# Minibinder mutations against mycothiol acetyltransferase

The target was mycothiol acetyltransferase from Actinomycetes.

Target sequence: MATATVRPATDDDVDAIMGIQDRTWRTAYAGLLPEEAFASLTSDAARSHWTDAVHAGDGFHLLVALEGDEIVGFAAAARYAGAGDLSIAEVSALLVEPRWGRRGHGGRLLATAATALRAAGEQTGRVWVPEADAASRGFYARAGWEPDGAVRTLDTGTGTIREIRMAGTLDLRLVE

Starting binder sequence: DFSLEYWLFRDFGIAFYYARKYFKKSKFKFKSNDEEDRRFYKELIKFMRKYFEENKTINFEKMFEEFMEKYKEKYG

All structures and mutational effects described here came from computer prediction, and none was measured.

## Step 1: F30V

With F30V, computed binding went down. The phenylalanine, in a binder loop, had rested against the target's A45, whereas the valine lay against L154 in a rearranged complex. Binder K29 and K31 formed backbone hydrogen bonds with target D155 and T153, while binder R10 lost its packing against target W25 and Y29. The new arrangement apparently gave up more than it gained, so the starting design remained the baseline.

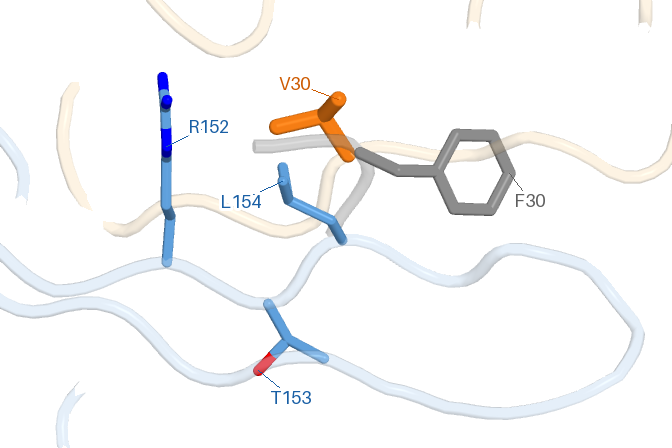
F30V near target R152, T153 and L154, with the old binder overlaid on the new pose, the old side chain in gray, the new one in orange and target residues in blue. Throughout, dashed lines are the polar contacts of just the one model drawn; the text follows the consensus of the predictions, so the two can differ.

## Step 2: F9S and F52M

This pair outperformed the baseline in silico. Binder loop residue F9 had leaned on target W50, while serine only grazed Q21 and W25. In the binder's second helix, M52 kept just a trace of the phenylalanine's contact with target R152 and L154. Meanwhile, binder W7 reached target H49 and D52, and binder F16 reached S40. Shedding bulk may have let other residues settle, though neither mutation could be credited alone. Both were carried forward.

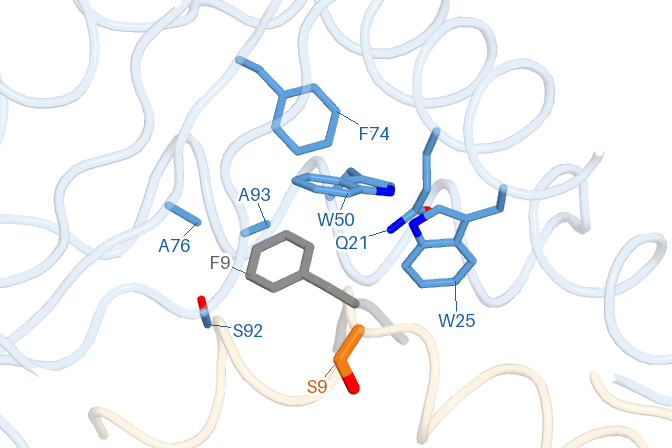
F9S among target residues including Q21, W25 and W50.

## Step 3: E53Y and I58F

The predicted effect of E53Y with I58F was strongly negative. Binder E53, in the second helix, had hydrogen-bonded to target Y80 and lain against its ring. I58, on the binder's short strand, had contacted target R152 and L154 and paired its backbone with T153 and D155. The mutant could not be placed reliably, so its contacts were unknown. Either new ring might have crowded its site, and both were discarded.

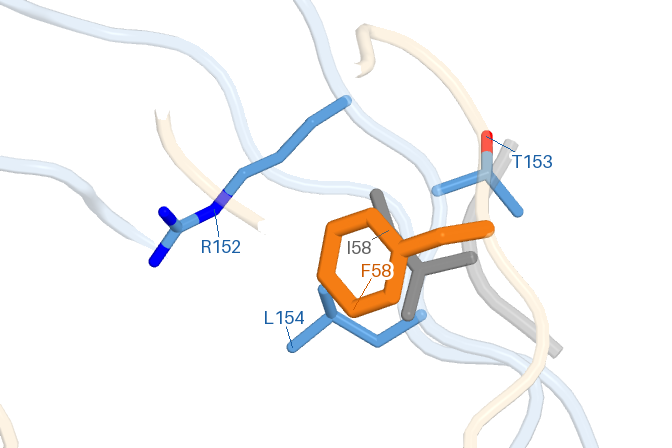
I58F beside target R152, T153 and L154.

## Step 4: G13Y and I58R

Together, these mutations were expected to hurt binding. In the binder's first helix, G13 had only skimmed target A37 and S40. Tyrosine reached W25, S40 and L41 and hydrogen-bonded to the L41 backbone. However, the binder moved, and R58 kept none of the isoleucine's packing or strand pairing. Arginine was plausibly a poor neighbor for the target's positive R152, although the tyrosine could also have forced the move. The baseline stood.

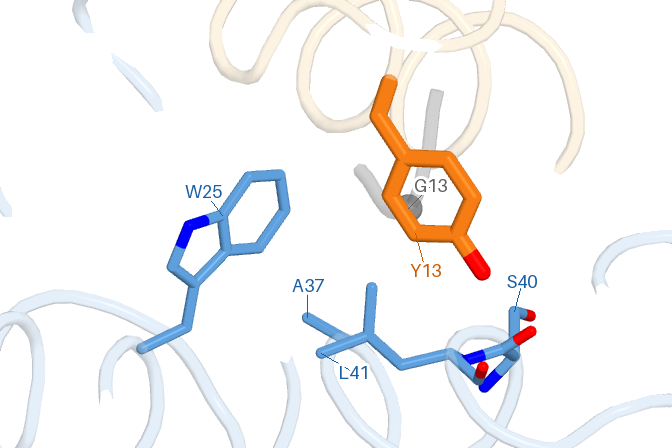
G13Y with target W25, A37, S40 and L41.

## Step 5: L8S

L8S left computed binding essentially unchanged. The leucine, in the binder's N-terminal loop, had touched target W50 and made a backbone hydrogen bond to Q21. Serine had no persistent partner. New contacts from binder F12 to target A45, and from binder F30 to D44 and A45, may have compensated. The mutation was not kept.

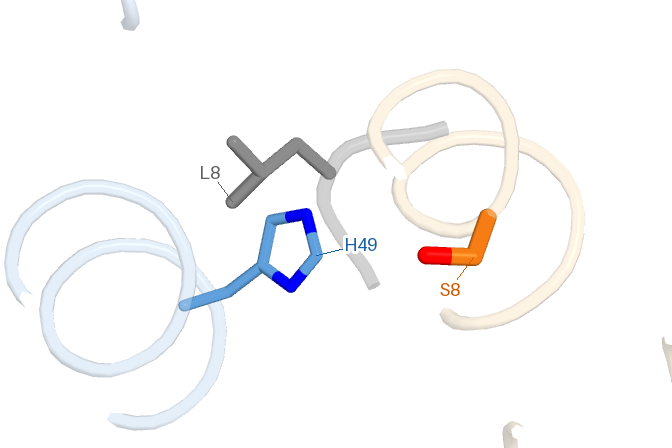
L8S near target H49, with the old binder superimposed on the new pose.

## Step 6: F12T, D37L, T57I and F64I

These four mutations were predicted to boost binding. F12T, in the binder's first helix, removed a contact with target H49. Binder positions 37 and 64, in the second and third helices, had no lasting target contact before or after, and strand position 57 still only brushed target T153. Binder W7 also lost its contact with target D52. The contacts did not explain the gain, and all four mutations entered the baseline as a group.

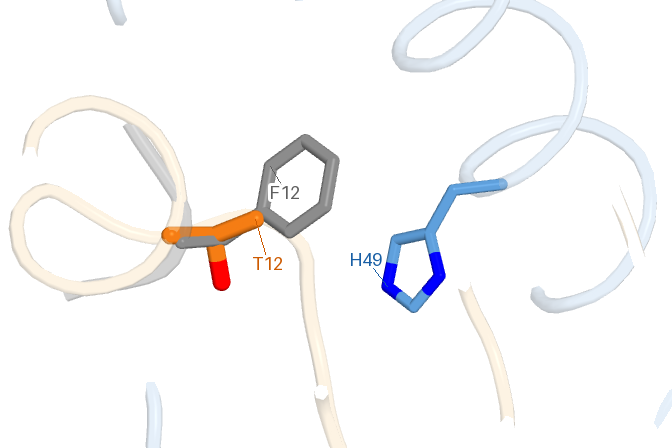
F12T beside target H49.

## Step 7: W7T

Computed binding went up with W7T. In the baseline, this binder loop tryptophan had lain against target W50, F60, A76 and S92, with a hydrogen bond to S92. Threonine retained only the S92 interactions, for which its small hydroxyl-bearing side chain was well suited.

Its neighbors gained: binder F2 now met target D58 and G59, and binder L4 met Y80, although binder Y41 left target H49. The smaller residue probably allowed the loop as a whole to sit better. W7T joined the baseline.

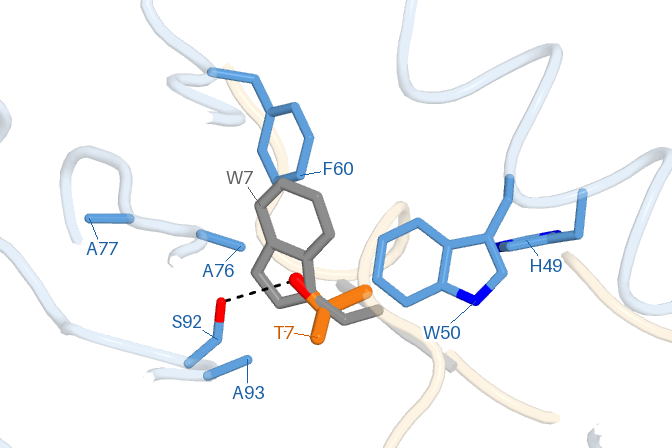
W7T among target residues including W50, F60, A76 and S92.

## Step 8: L4F and Y6N

This double mutant of the N-terminal loop underperformed in silico. Binder L4 had nestled against target A78, Y80 and E90, whereas phenylalanine touched A78 and S92. Binder Y6 had spread across target D52, A53, A56 and F60, with a backbone hydrogen bond to H49, and asparagine held none of these. Losing that broad ring contact was a likely cost, though it could not be separated from L4F. Neither was retained.

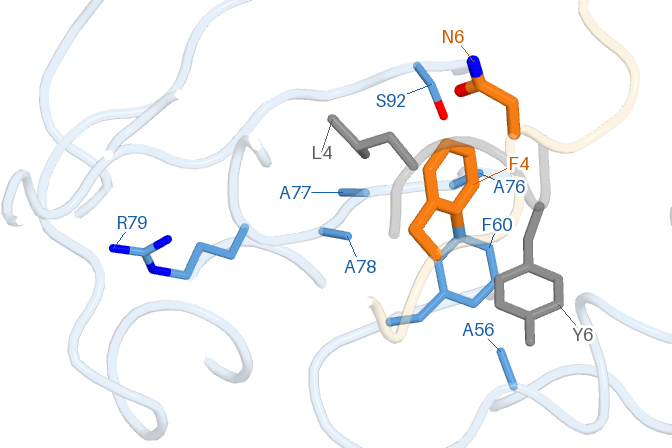
L4F and Y6N near target residues including A56, F60, A78 and S92.

## Step 9: R20K

The predicted effect of R20K was neutral. From the binder's first helix, arginine had hydrogen-bonded to target S40 and the backbone of E36. Lysine kept the positive charge but made only glancing contact with E36. Those hydrogen bonds therefore seemed to contribute little. The baseline kept its arginine.

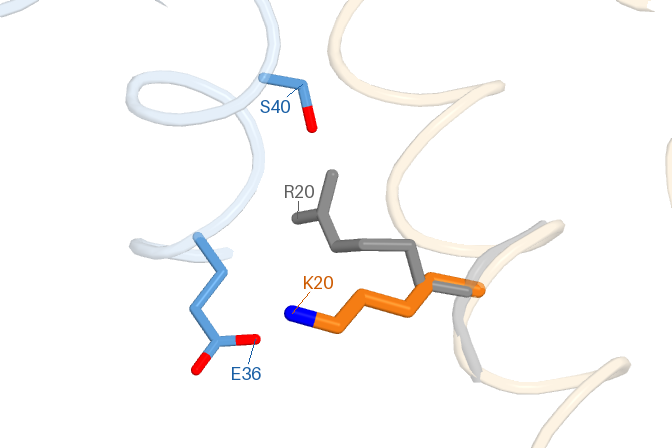
R20K next to target E36 and S40.

## Step 10: G13Q

G13Q was predicted to diminish binding. Binder G13 had sat lightly against target A37, S40 and L41, and glutamine extended to W25 and L41. Binder F16 gained target H49, but the N-terminal loop lost the contacts from F2 to target D58 and G59 and from L4 to Y80. Taken with step 4, this suggested that a large side chain here made local contacts at the expense of the wider fit. Glycine stayed.

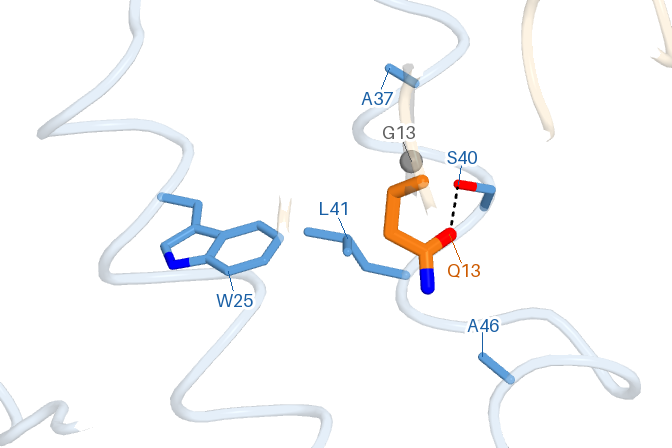
G13Q with target W25, A37, S40, L41 and A46.

## Step 11: L8S

Tried on the current baseline, L8S underperformed in silico. By now binder L8 lay against target A46, H49 and W50, with its backbone still bonded to Q21. Serine merely grazed S92. Binder S9 picked up a hydrogen bond to Q21, but binder L4, E5 and Y6 lost interactions with target Y80, H49 and D52, respectively.

The same mutation had been neutral in step 5. The intervening mutations had apparently made the loop more reliant on leucine's nonpolar bulk, so L8 was kept.

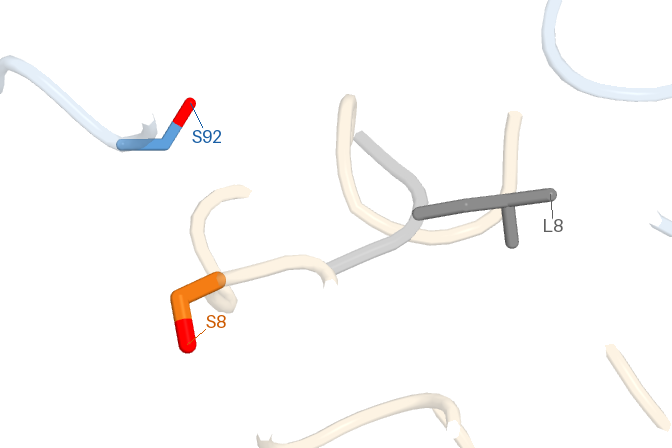
L8S near target S92, with the old binder overlaid on the new pose.

## Step 12: L8I and R38H

Computed binding held about level with this pair. Isoleucine, similar to leucine in size and hydrophobicity, preserved the contacts with target A46, H49 and W50 and the backbone bond to Q21. In the binder's second helix, R38H traded a salt bridge with target D52 for hydrogen bonds to S48 and D52 and packing against S48 and H49. Both looked like even exchanges, and neither was adopted.

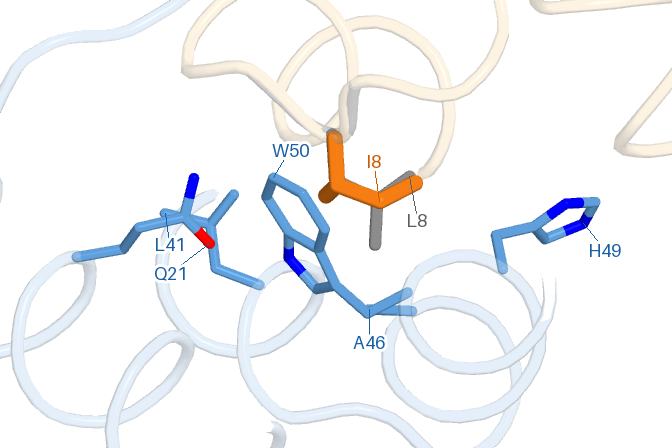
L8I among target Q21, L41, A46, H49 and W50.

## Step 13: S9L and I57N

The predicted effect of these mutations was negative. Binder S9 had made only faint contact with target Q21, W25 and L41, while leucine pressed against S92 and A93. Binder L4 lost target Y80 and E90, and binder E5 lost its backbone bond to H49. Strand position 57 remained marginal to target T153. Bulk at position 9 may have displaced the loop, consistent with step 2, but I57N could also have contributed. Both were dropped.

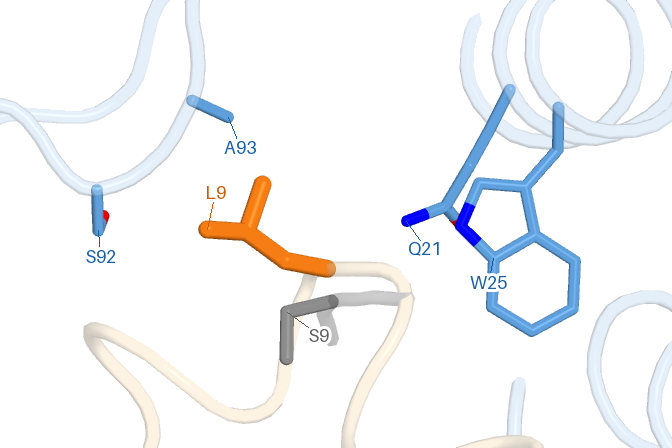
S9L with target Q21, W25, S92 and A93.

## Step 14: Y6F, I14Y, I45V and F60L

Computed binding fell sharply with this set. The binder was repositioned, and its F6 held none of the tyrosine's contacts. In its first helix, I14 had touched target L33 and T156, whereas Y14 met W25, L33 and L154. V45, in the second helix, lost a faint contact with target H49. In the third helix, F60L kept the backbone bond to target D155 but moved its packing from L154 to D155 and T156.

With so much rearranged, the loss could not be pinned on the missing Y6 hydroxyl or any other single change. The baseline was unchanged.

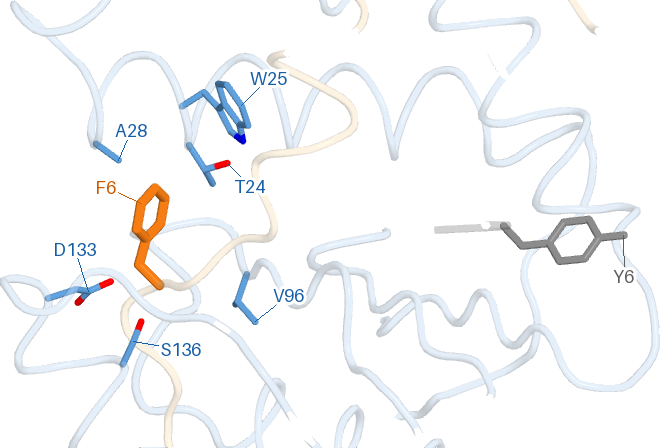
Y6F near target residues including T24, W25 and A28, with the old binder superimposed on the new pose.

## Step 15: Y6H, L8S, M52L and K56P

This combination was expected to hurt binding severely. The binder docked differently, with H6 touching target F60 and hydrogen-bonding to S92 instead of covering D52, A53 and A56. Binder S8 gave up the leucine's contacts with target A46, H49 and W50. Binder L52 stayed peripheral to target R152, and P56, just before the strand, retained the backbone bond to T153. Altering two neighboring loop anchors at once was a plausible cause. None of the four was carried forward.

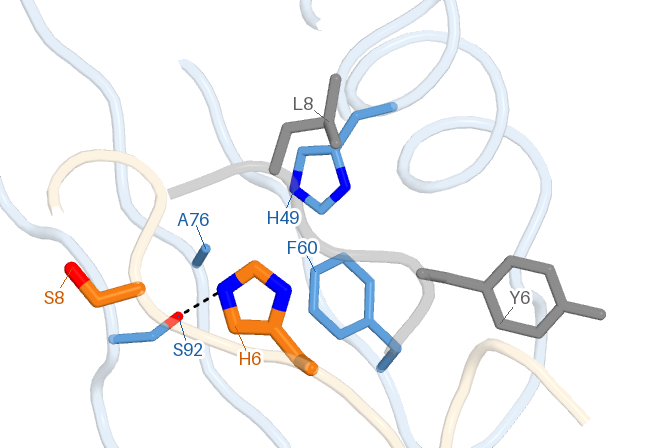
Y6H and L8S near target H49, F60, A76 and S92, with the old binder overlaid on the new pose.

## Step 16: Y6T

On its own, Y6T was predicted to weaken binding. Threonine left the tyrosine's site on target D52, A53, A56 and F60 and only skimmed S92 and A93. The binder shifted, losing the contacts from L4 to target Y80 and E90 and from E5 to H49. A short, branched side chain apparently could not cover the surface that the flat ring had. Y6 remained in the baseline.

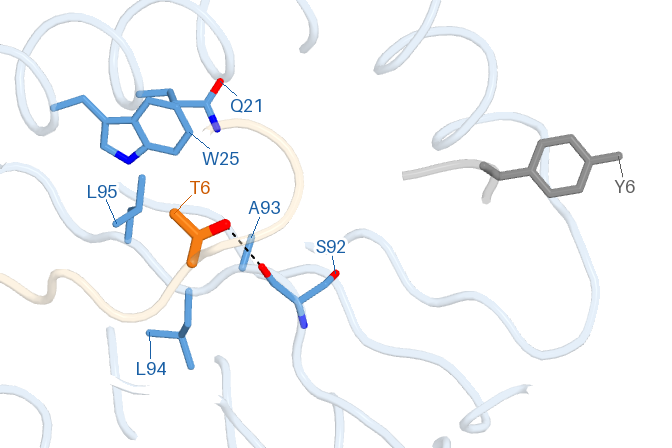
Y6T near target residues including S92 and A93, with the old binder superimposed on the new pose.

## Step 17: L8E, R10K, D11E and N59S

These mutations underperformed by a wide margin in silico. Binder E8 still touched target A46, H49 and W50, but it put a carboxylate on a largely nonpolar patch and lost the backbone bond to Q21. In the first helix, R10K kept the salt bridge to target E163 and the packing against W25 and Y29, but lost the L33 contact and the Y29 hydrogen bond. D11E kept its salt bridge to target R152 while bringing negative charge close to E163. Strand position 59 still just brushed target D155.

Burying one charge and crowding another could both have been costly. The whole set was discarded.

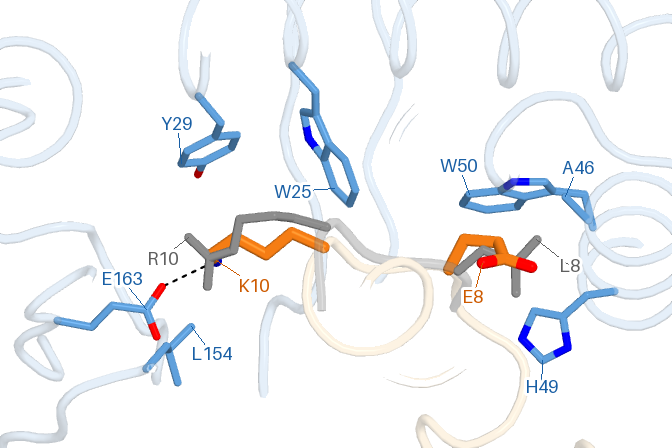
R10K and L8E with target residues including W25, Y29, H49, W50 and E163.

## Step 18: F2N, Y6H, I45V and I58V

This set made no appreciable difference to computed binding. Binder N2 touched target A81 in place of D58 and G59. Unlike in step 15, binder H6 stayed against target A53, A56 and F60, suggesting that a smaller ring could serve when L8 was present. Binder V45 lost the faint contact with target H49. Binder V58 gave up target R152 but preserved the L154 packing and the backbone pairing with T153 and D155. The baseline was retained.

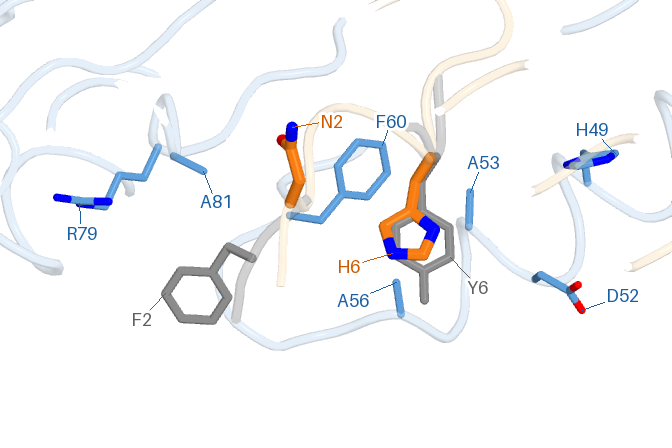
Y6H and F2N near target residues including A53, A56, F60 and A81.

## The final design

The best design was the baseline from step 7, carrying W7T, F9S, F12T, D37L, F52M, T57I and F64I. It far outperformed the starting binder in silico, and its interface was predicted with confidence.

Final sequence: DFSLEYTLSRDTGIAFYYARKYFKKSKFKFKSNDEELRRFYKELIKFMRKYMEENKIINFEKMIEEFMEKYKEKYG

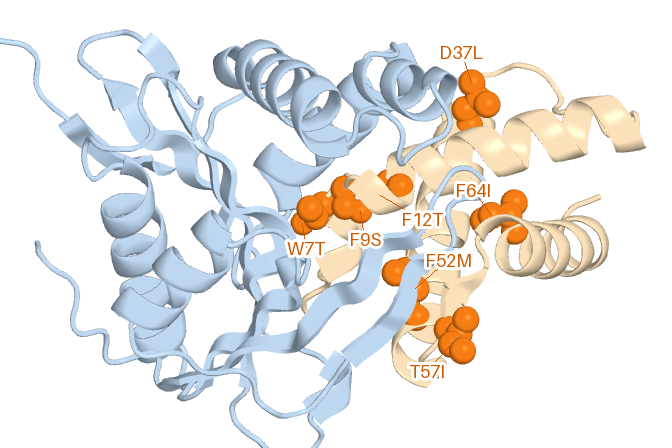
The final complex, with the target in pale blue, the binder in pale orange and side chains that differ from the start as orange spheres.

## What the predictions favored

In the binder's N-terminal loop, the predictions favored large anchors next to small residues. Position 6 suited a ring against target A53, A56 and F60, with tyrosine retained and histidine tolerated in one combination. Position 8 suited leucine or isoleucine against target A46, H49 and W50. Threonine at 7 was enough to hydrogen-bond to target S92, and the best design had serine at 9. Binder L4 held target A78, Y80 and E90, a set of contacts often disrupted in designs with lower computed binding.

In the first helix, the favored design kept R10 against target W25, Y29 and E163, D11 paired with R152, I14 against L33 and T156, and glycine at 13. Farther along, binder E53 hydrogen-bonded to target Y80, and the backbones of binder residues 56, 58 and 60 paired with target T153 and D155. Isoleucine or valine at 58 fitted against target L154. Several of these positions were varied only in combination, so their individual importance remained uncertain.

The predictions argued against tryptophan at 7, large residues at 13, and small polar residues at 6 or, in the final loop arrangement, at 8. More tentatively, they disfavored bulk at 9, charge at 8, and phenylalanine or arginine at 58. Overall, they favored side chains that let the whole loop and strand stay seated over those that merely added local contacts.